Q: A helical glutamine, surrounded by binder side chains, marks this site on nickel-responsive regulator 1 from an unclassified Candidatus Nanohaloarchaea. The binder is a nanobody.

Target: MSVVSVSLNDKLLEDIDDFMDEQGFSGRSEVMRTAVRALLRDRKEISGLEGTVDAVIIVTHEDEDSGEIDDIQHDYQETIRTQLHNHMDEHKCLEVFMLHGEAEKVKELYNKFQASSKVEQAKIIVP

Starting nanobody: EVQLVESGGGLVQPGGSLRLSCAASGVTYPALKMGWFRQAPGKGREFVATHRYDGRTTRTNYADSVKGRFTISRDNAGNSVYLQMNSLRAEDTAVYYCLFMLPNPYFSGWYDNYWGQGTQVTVSS

This is the structural model for those sequences.
């Protein structure tokens, strides 16, 4: 078993502790392992995409982080056909990207959203 | 229905200037985002500049390679976008495409991306 240290902002750590108590996890490490397994499973689901694909990516983020989300999408603008932009509540935004293009570009965009600390949640649907 | 026409491209010497224009027709509501992208032979479209107005905040953004040399602007009606290109270099040679991200007329909150046909910019001695 390897032991590692990670930096988390205070808000995220508080949310992890609340989630741990609500869901009955025995500790922060168990929550982390479960989250990492879920992430790896999601990446495995898209790894087989090839050729020209249609996909939908859904992103949630804080309103103040809209510039970062816009910056990420610039290199993929040709792949984005249609986009929904909406406020979910007082501080959150929802983005829905309808994509058509090379599978490599679709996977790159999704992975960049998933890796961004400014993205609260990113999901992909391949119809 | 919606049509975008770029103009203002041409042949220019290094260090020169050009002003690109893109006019939209068939537009009912103002764009959320307007921008310029470029494509050199054998490459994909590359981001150059965007102007975004979401009803509250205006944000302009530029690719690092053009910051300080290019300026994006729009007309007051929001049906035209411009790119002032100064201190042009050989690496700026490309077909320049305008982008409008326009509200969908049937579904509130949805925006469709429309591209122009492109205008050639060639920077050569």

How do they meet?

A: Structures and binding changes alike are computed for each variant, not measured. The nanobody covers that glutamine, Q77, and the target's neighbouring D70, H74 and E78, while CDR3 pairs backbone to backbone with the target strand from R81 to H85. Numbering is sequential along each chain, not by antibody convention.

Q: Does D54T+G55S in the nanobody make the association less stable?

A: No, predicted stability is about the same. Neither CDR2 position holds a steady contact before or after, and the starting design remains the running best.

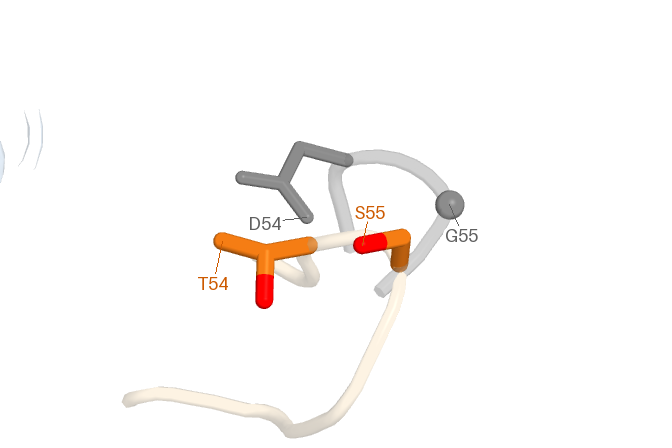
D54T+G55S, with old side chains gray and new ones orange; target residues, otherwise blue, are too distant to appear. Throughout, dashed lines are the polar contacts of just the one model drawn; the discussion ignores those that don't recur across predictions.

Q: What does T50H+L99Y do to affinity?

A: It raises predicted affinity greatly, making this mutant the running best. In CDR2, T50 hydrogen-bonds to target H74, whereas H50 rests against H74 and bonds to target D70. In CDR3, Y99 lies against target Q77, as leucine does. Binder K33 trades its salt bridge with target D70 for a hydrogen bond to Q83. The larger rings plausibly fit the helix better, though neither can be credited alone.

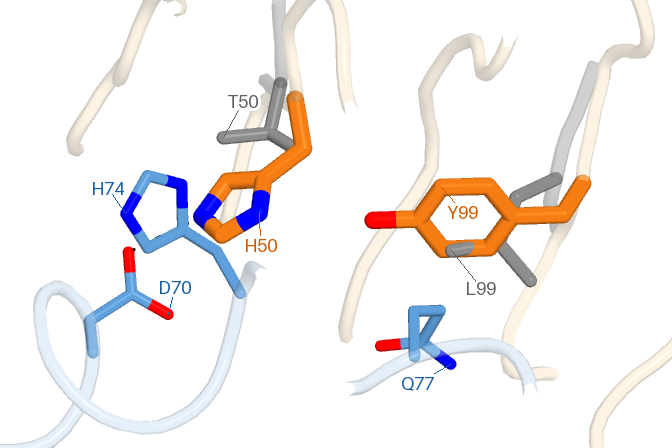
T50H+L99Y with target D70, H74 and Q77.

Q: Gain, loss or no change from H50A+R56L+R59Q+Y99L?

A: A large predicted loss. Alanine loses the bond to target D70 and only grazes H74. In the running best, CDR2's R56 forms a salt bridge with target D63 and leans on H87, while binder R59 meets target G67; their replacements keep none of this. L99 still reaches target Q77.

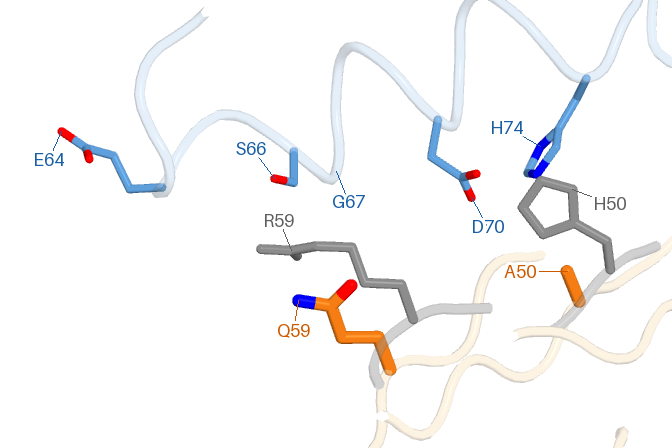
H50A+R59Q with target G67, D70 and H74.

Q: Does K33E+H50T+R56T+Y99L destabilize the association?

A: Yes, it is predicted to be far less stable. CDR1's K33 hydrogen-bonds to target Q73, Q77 and Q83; glutamate bonds to H74 instead, bringing negative charge to an acidic helix. T50 loses target D70, T56 loses target D63 and H87, and L99 stays against target Q77. Any of the substitutions may contribute.

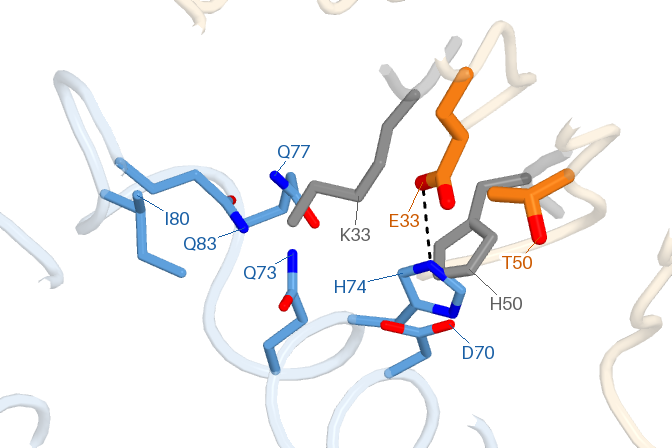
K33E+H50T with target D70, Q73, H74, Q77 and Q83.

Q: How does D54T+W110F affect affinity?

A: It reduces predicted affinity. CDR3's W110 spreads across target T82, Q83, L84, V96 and M98, and the smaller phenylalanine misses Q83 and V96. Binder D54, which rests on target H85 in the running best, becomes a threonine that only brushes H85 and H87.

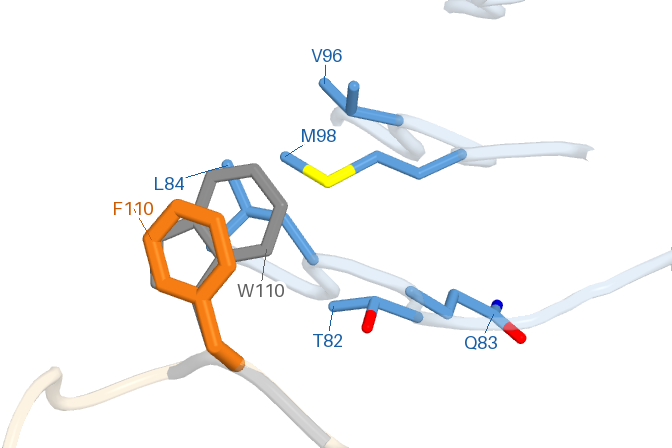
W110F with target T82, Q83, L84, V96 and M98.

Q: Is Y53S+R56T+M101K+G109N a gain, a loss or neither?

A: A large predicted loss, with no reliable placement of the nanobody from which to read new contacts. Beforehand, Y53 has no steady partner, R56 pairs with target D63, M101 lies on target Q77 and T82, and G109 bonds to the backbone of target H85. Burying lysine's charge at position 101 is one possible cost.

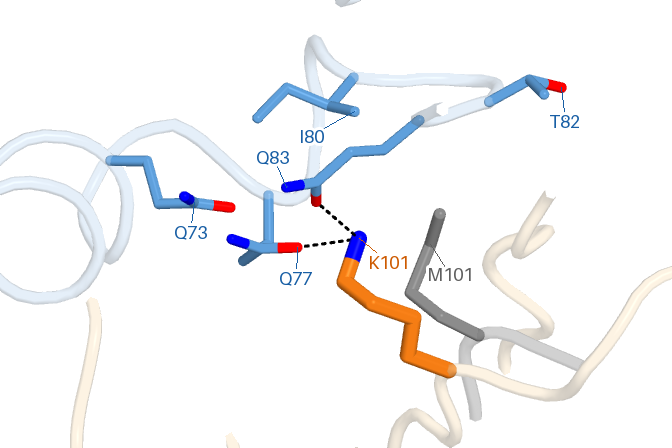
M101K with target Q77, T82 and Q83.

Q: Is the association less stable with Y53S+W110F?

A: No, modelled stability is about the same, and the running best stands. Position 53 has no steady contact either way. F110 covers less than tryptophan but keeps the target's hydrophobic L84 and M98, while binder R56 and N61 gain hydrogen bonds. Phenylalanine can apparently suffice, so the loss with D54T+W110F may involve D54T or that particular pairing.

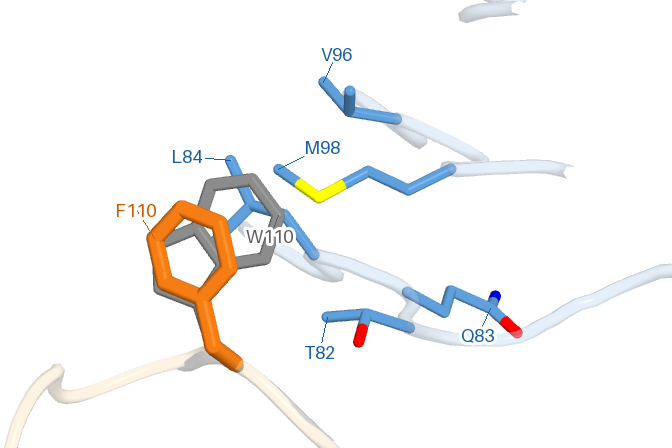
W110F beside target T82, Q83, L84, V96 and M98.

Q: What happens to affinity with R52P+S108E+G109S+D112I?

A: It is predicted to fall sharply. CDR2's R52 lies against target D70 and forms a salt bridge with E95; proline does neither. I112 replaces a hydrogen bond to target T82 with simple packing, and E108 loses serine's faint contact with target L84. S109 keeps the backbone bond to target H85.

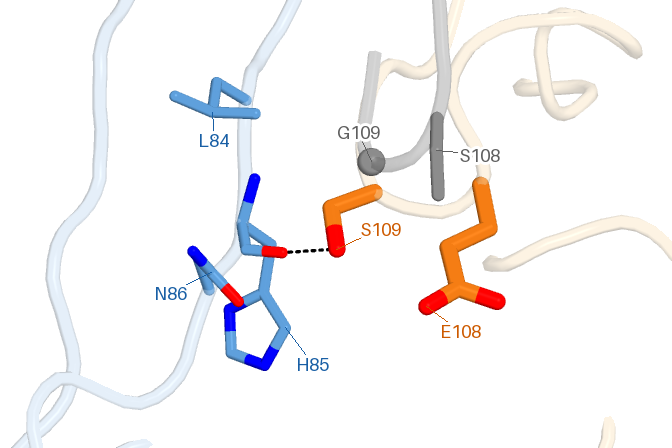
S108E+G109S with target L84, H85 and N86.

Q: Gain, loss or no change from Y99Q+D112F?

A: A predicted loss. Q99 still meets target Q77, but F112 sits on target T82 without aspartate's hydrogen bond. Binder K33 also gives up its bonds to target Q77 and Q83 for a salt bridge with D70, suggesting that the polar network is disturbed.

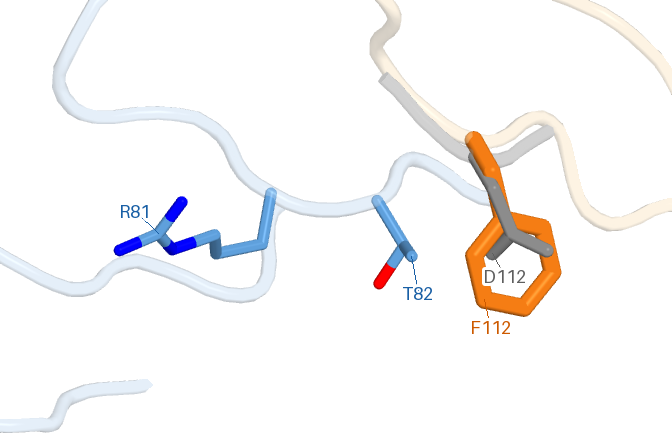
D112F with target R81 and T82.

Q: Does R52H+G109V make the complex less stable?

A: Yes, computed stability drops. H52 loses the salt bridge to target E95 and scarcely reaches D70. V109 keeps its backbone bond and adds contact with target L84, but binder W110 slips off target Q83 and V96, perhaps crowded by valine.

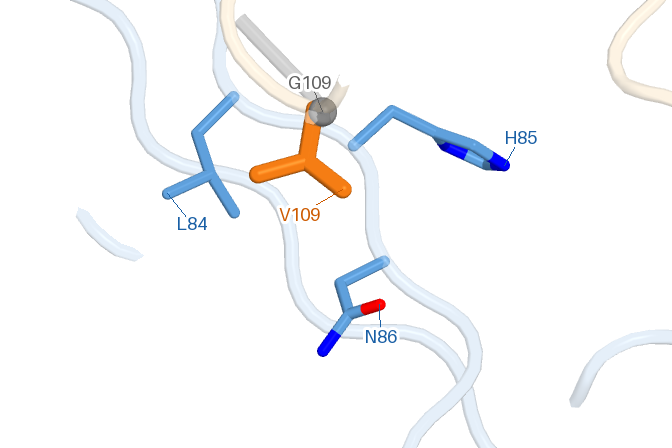
G109V with target L84, H85 and N86.

Q: What does R52T+Y99T do to affinity?

A: It lowers expected affinity. T52 loses target E95 and most of its contact with D70. T99 hydrogen-bonds to target Q77 instead of packing there, while binder K33 loses its bonds to target Q77 and Q83, and binder H50 its bond to D70. The threonines may be too short to fill these spaces.

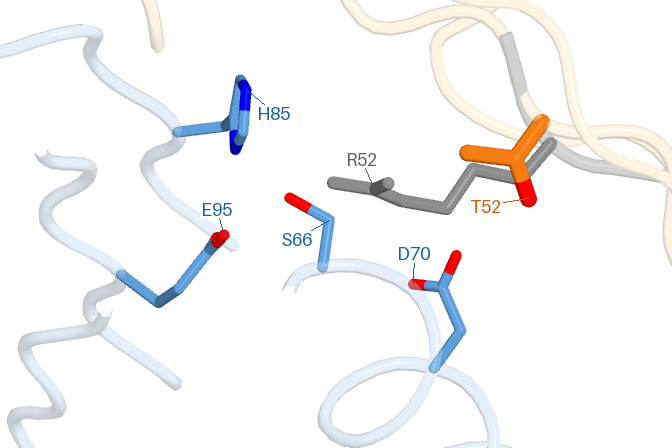
R52T with target S66, D70, H85 and E95.

Q: Does R56K+G109W bring a gain, a loss or no change?

A: A predicted loss. Lysine keeps the charge but not arginine's hold on target D63 and H87. W109 retains the backbone bond and touches target L84, and again binder W110 loses target Q83 and V96. As with valine, bulk here seems to displace its neighbour.

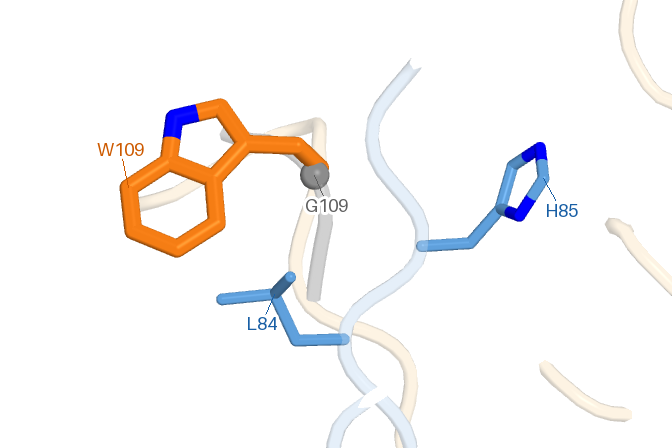
G109W with target L84 and H85.

Q: Does K33G+N113D weaken the association?

A: Yes, severely in the prediction, which settles on no dependable arrangement. Glycine removes the side chain that bonds to target Q73, Q77 and Q83. Binder N113 bonds to the target backbone at Q77, I80 and R81, and aspartate lacks its hydrogen-donating side-chain amide. Either change could be responsible.

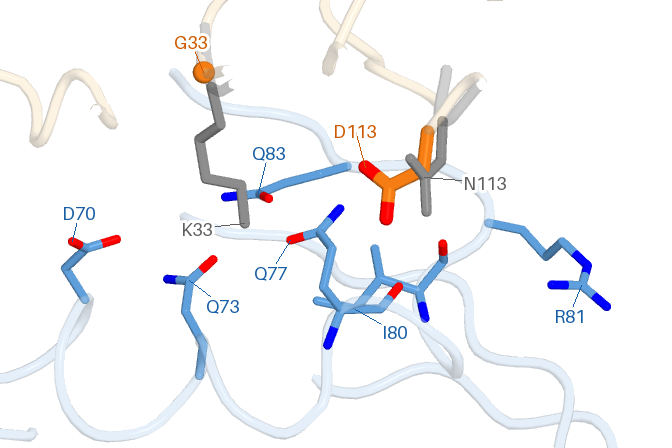
K33G+N113D laid onto the earlier design's pose, with target Q73, Q77, I80, R81 and Q83.

Q: How does affinity respond to R52L+Y53S+G55S+R59H?

A: Predicted affinity rises, and this mutant becomes the running best. L52 gives up the salt bridge to target E95 but stays against D70, unlike proline, histidine or threonine. H59 keeps arginine's contact with target G67, S53 remains free, and S55 now grazes target H87. Target H85 gains a hydrogen bond from binder D54 and packing from binder Y111. That may explain the rise, though no single substitution can claim it.

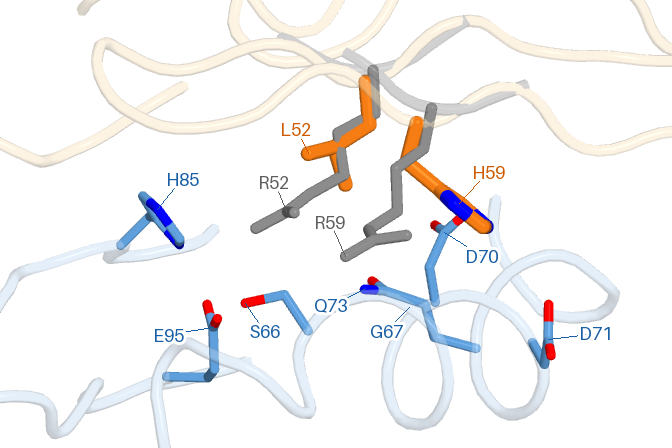
R52L+R59H with target G67, D70, H85 and E95.

Q: Gain, loss or no change from L32I+H50N+Y99M+Y111Q?

A: A large predicted loss. Binder L32 and Y111 both rest on target H85, and neither replacement does, although Q111 keeps the backbone pairing with target Q83. N50 still bonds to target D70 but loses histidine's packing there and on H74, while M99 stays on target Q77. Binder D54 and R56 also lose their polar links to target H85 and D63.

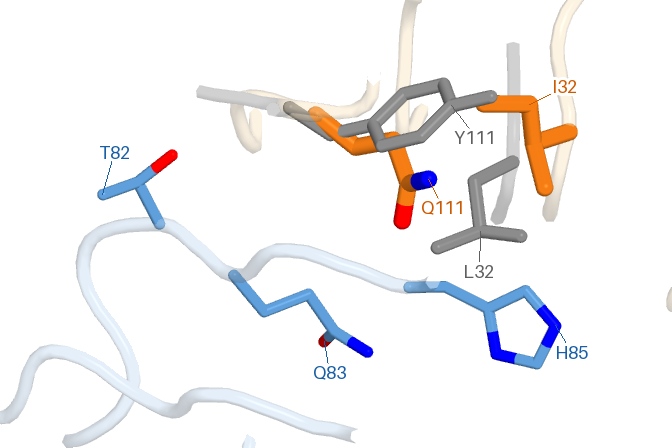
L32I+Y111Q with target T82, Q83 and H85.

Q: Which design is best overall?

A: The one carrying T50H+L99Y and R52L+Y53S+G55S+R59H. It is predicted to bind far better than the start, with moderate confidence in its interface.

Its sequence: EVQLVESGGGLVQPGGSLRLSCAASGVTYPALKMGWFRQAPGKGREFVAHHLSDSRTTHTNYADSVKGRFTISRDNAGNSVYLQMNSLRAEDTAVYYCYFMLPNPYFSGWYDNYWGQGTQVTVSS

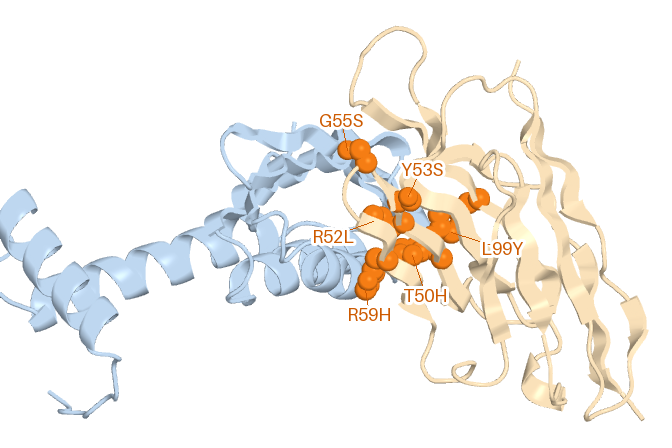
The final complex, with the target pale blue, the binder pale orange and side chains differing from the start as orange spheres.

Q: What does this target want from a binder?

A: Along the helix, the predictions favor rings at binder positions 50 and 99: histidine against target D70 and H74, and tyrosine against Q77. They also favor K33 among the target's glutamines, R56 reaching target D63, and leucine or arginine at 52 to pack against target D70.

Along the strand, they favor backbone pairing through binder G109, Y111 and N113, a hydrogen bond from D112 to target T82, an aromatic residue at 110 over target L84 and M98, and binder L32, D54 and Y111 around target H85.

They disfavor removing or reversing the charge at 33, shrinking 50 and 99, replacing R56, adding bulk at 109 and making 112 hydrophobic. These substitutions all come in combinations, so each preference remains an inference.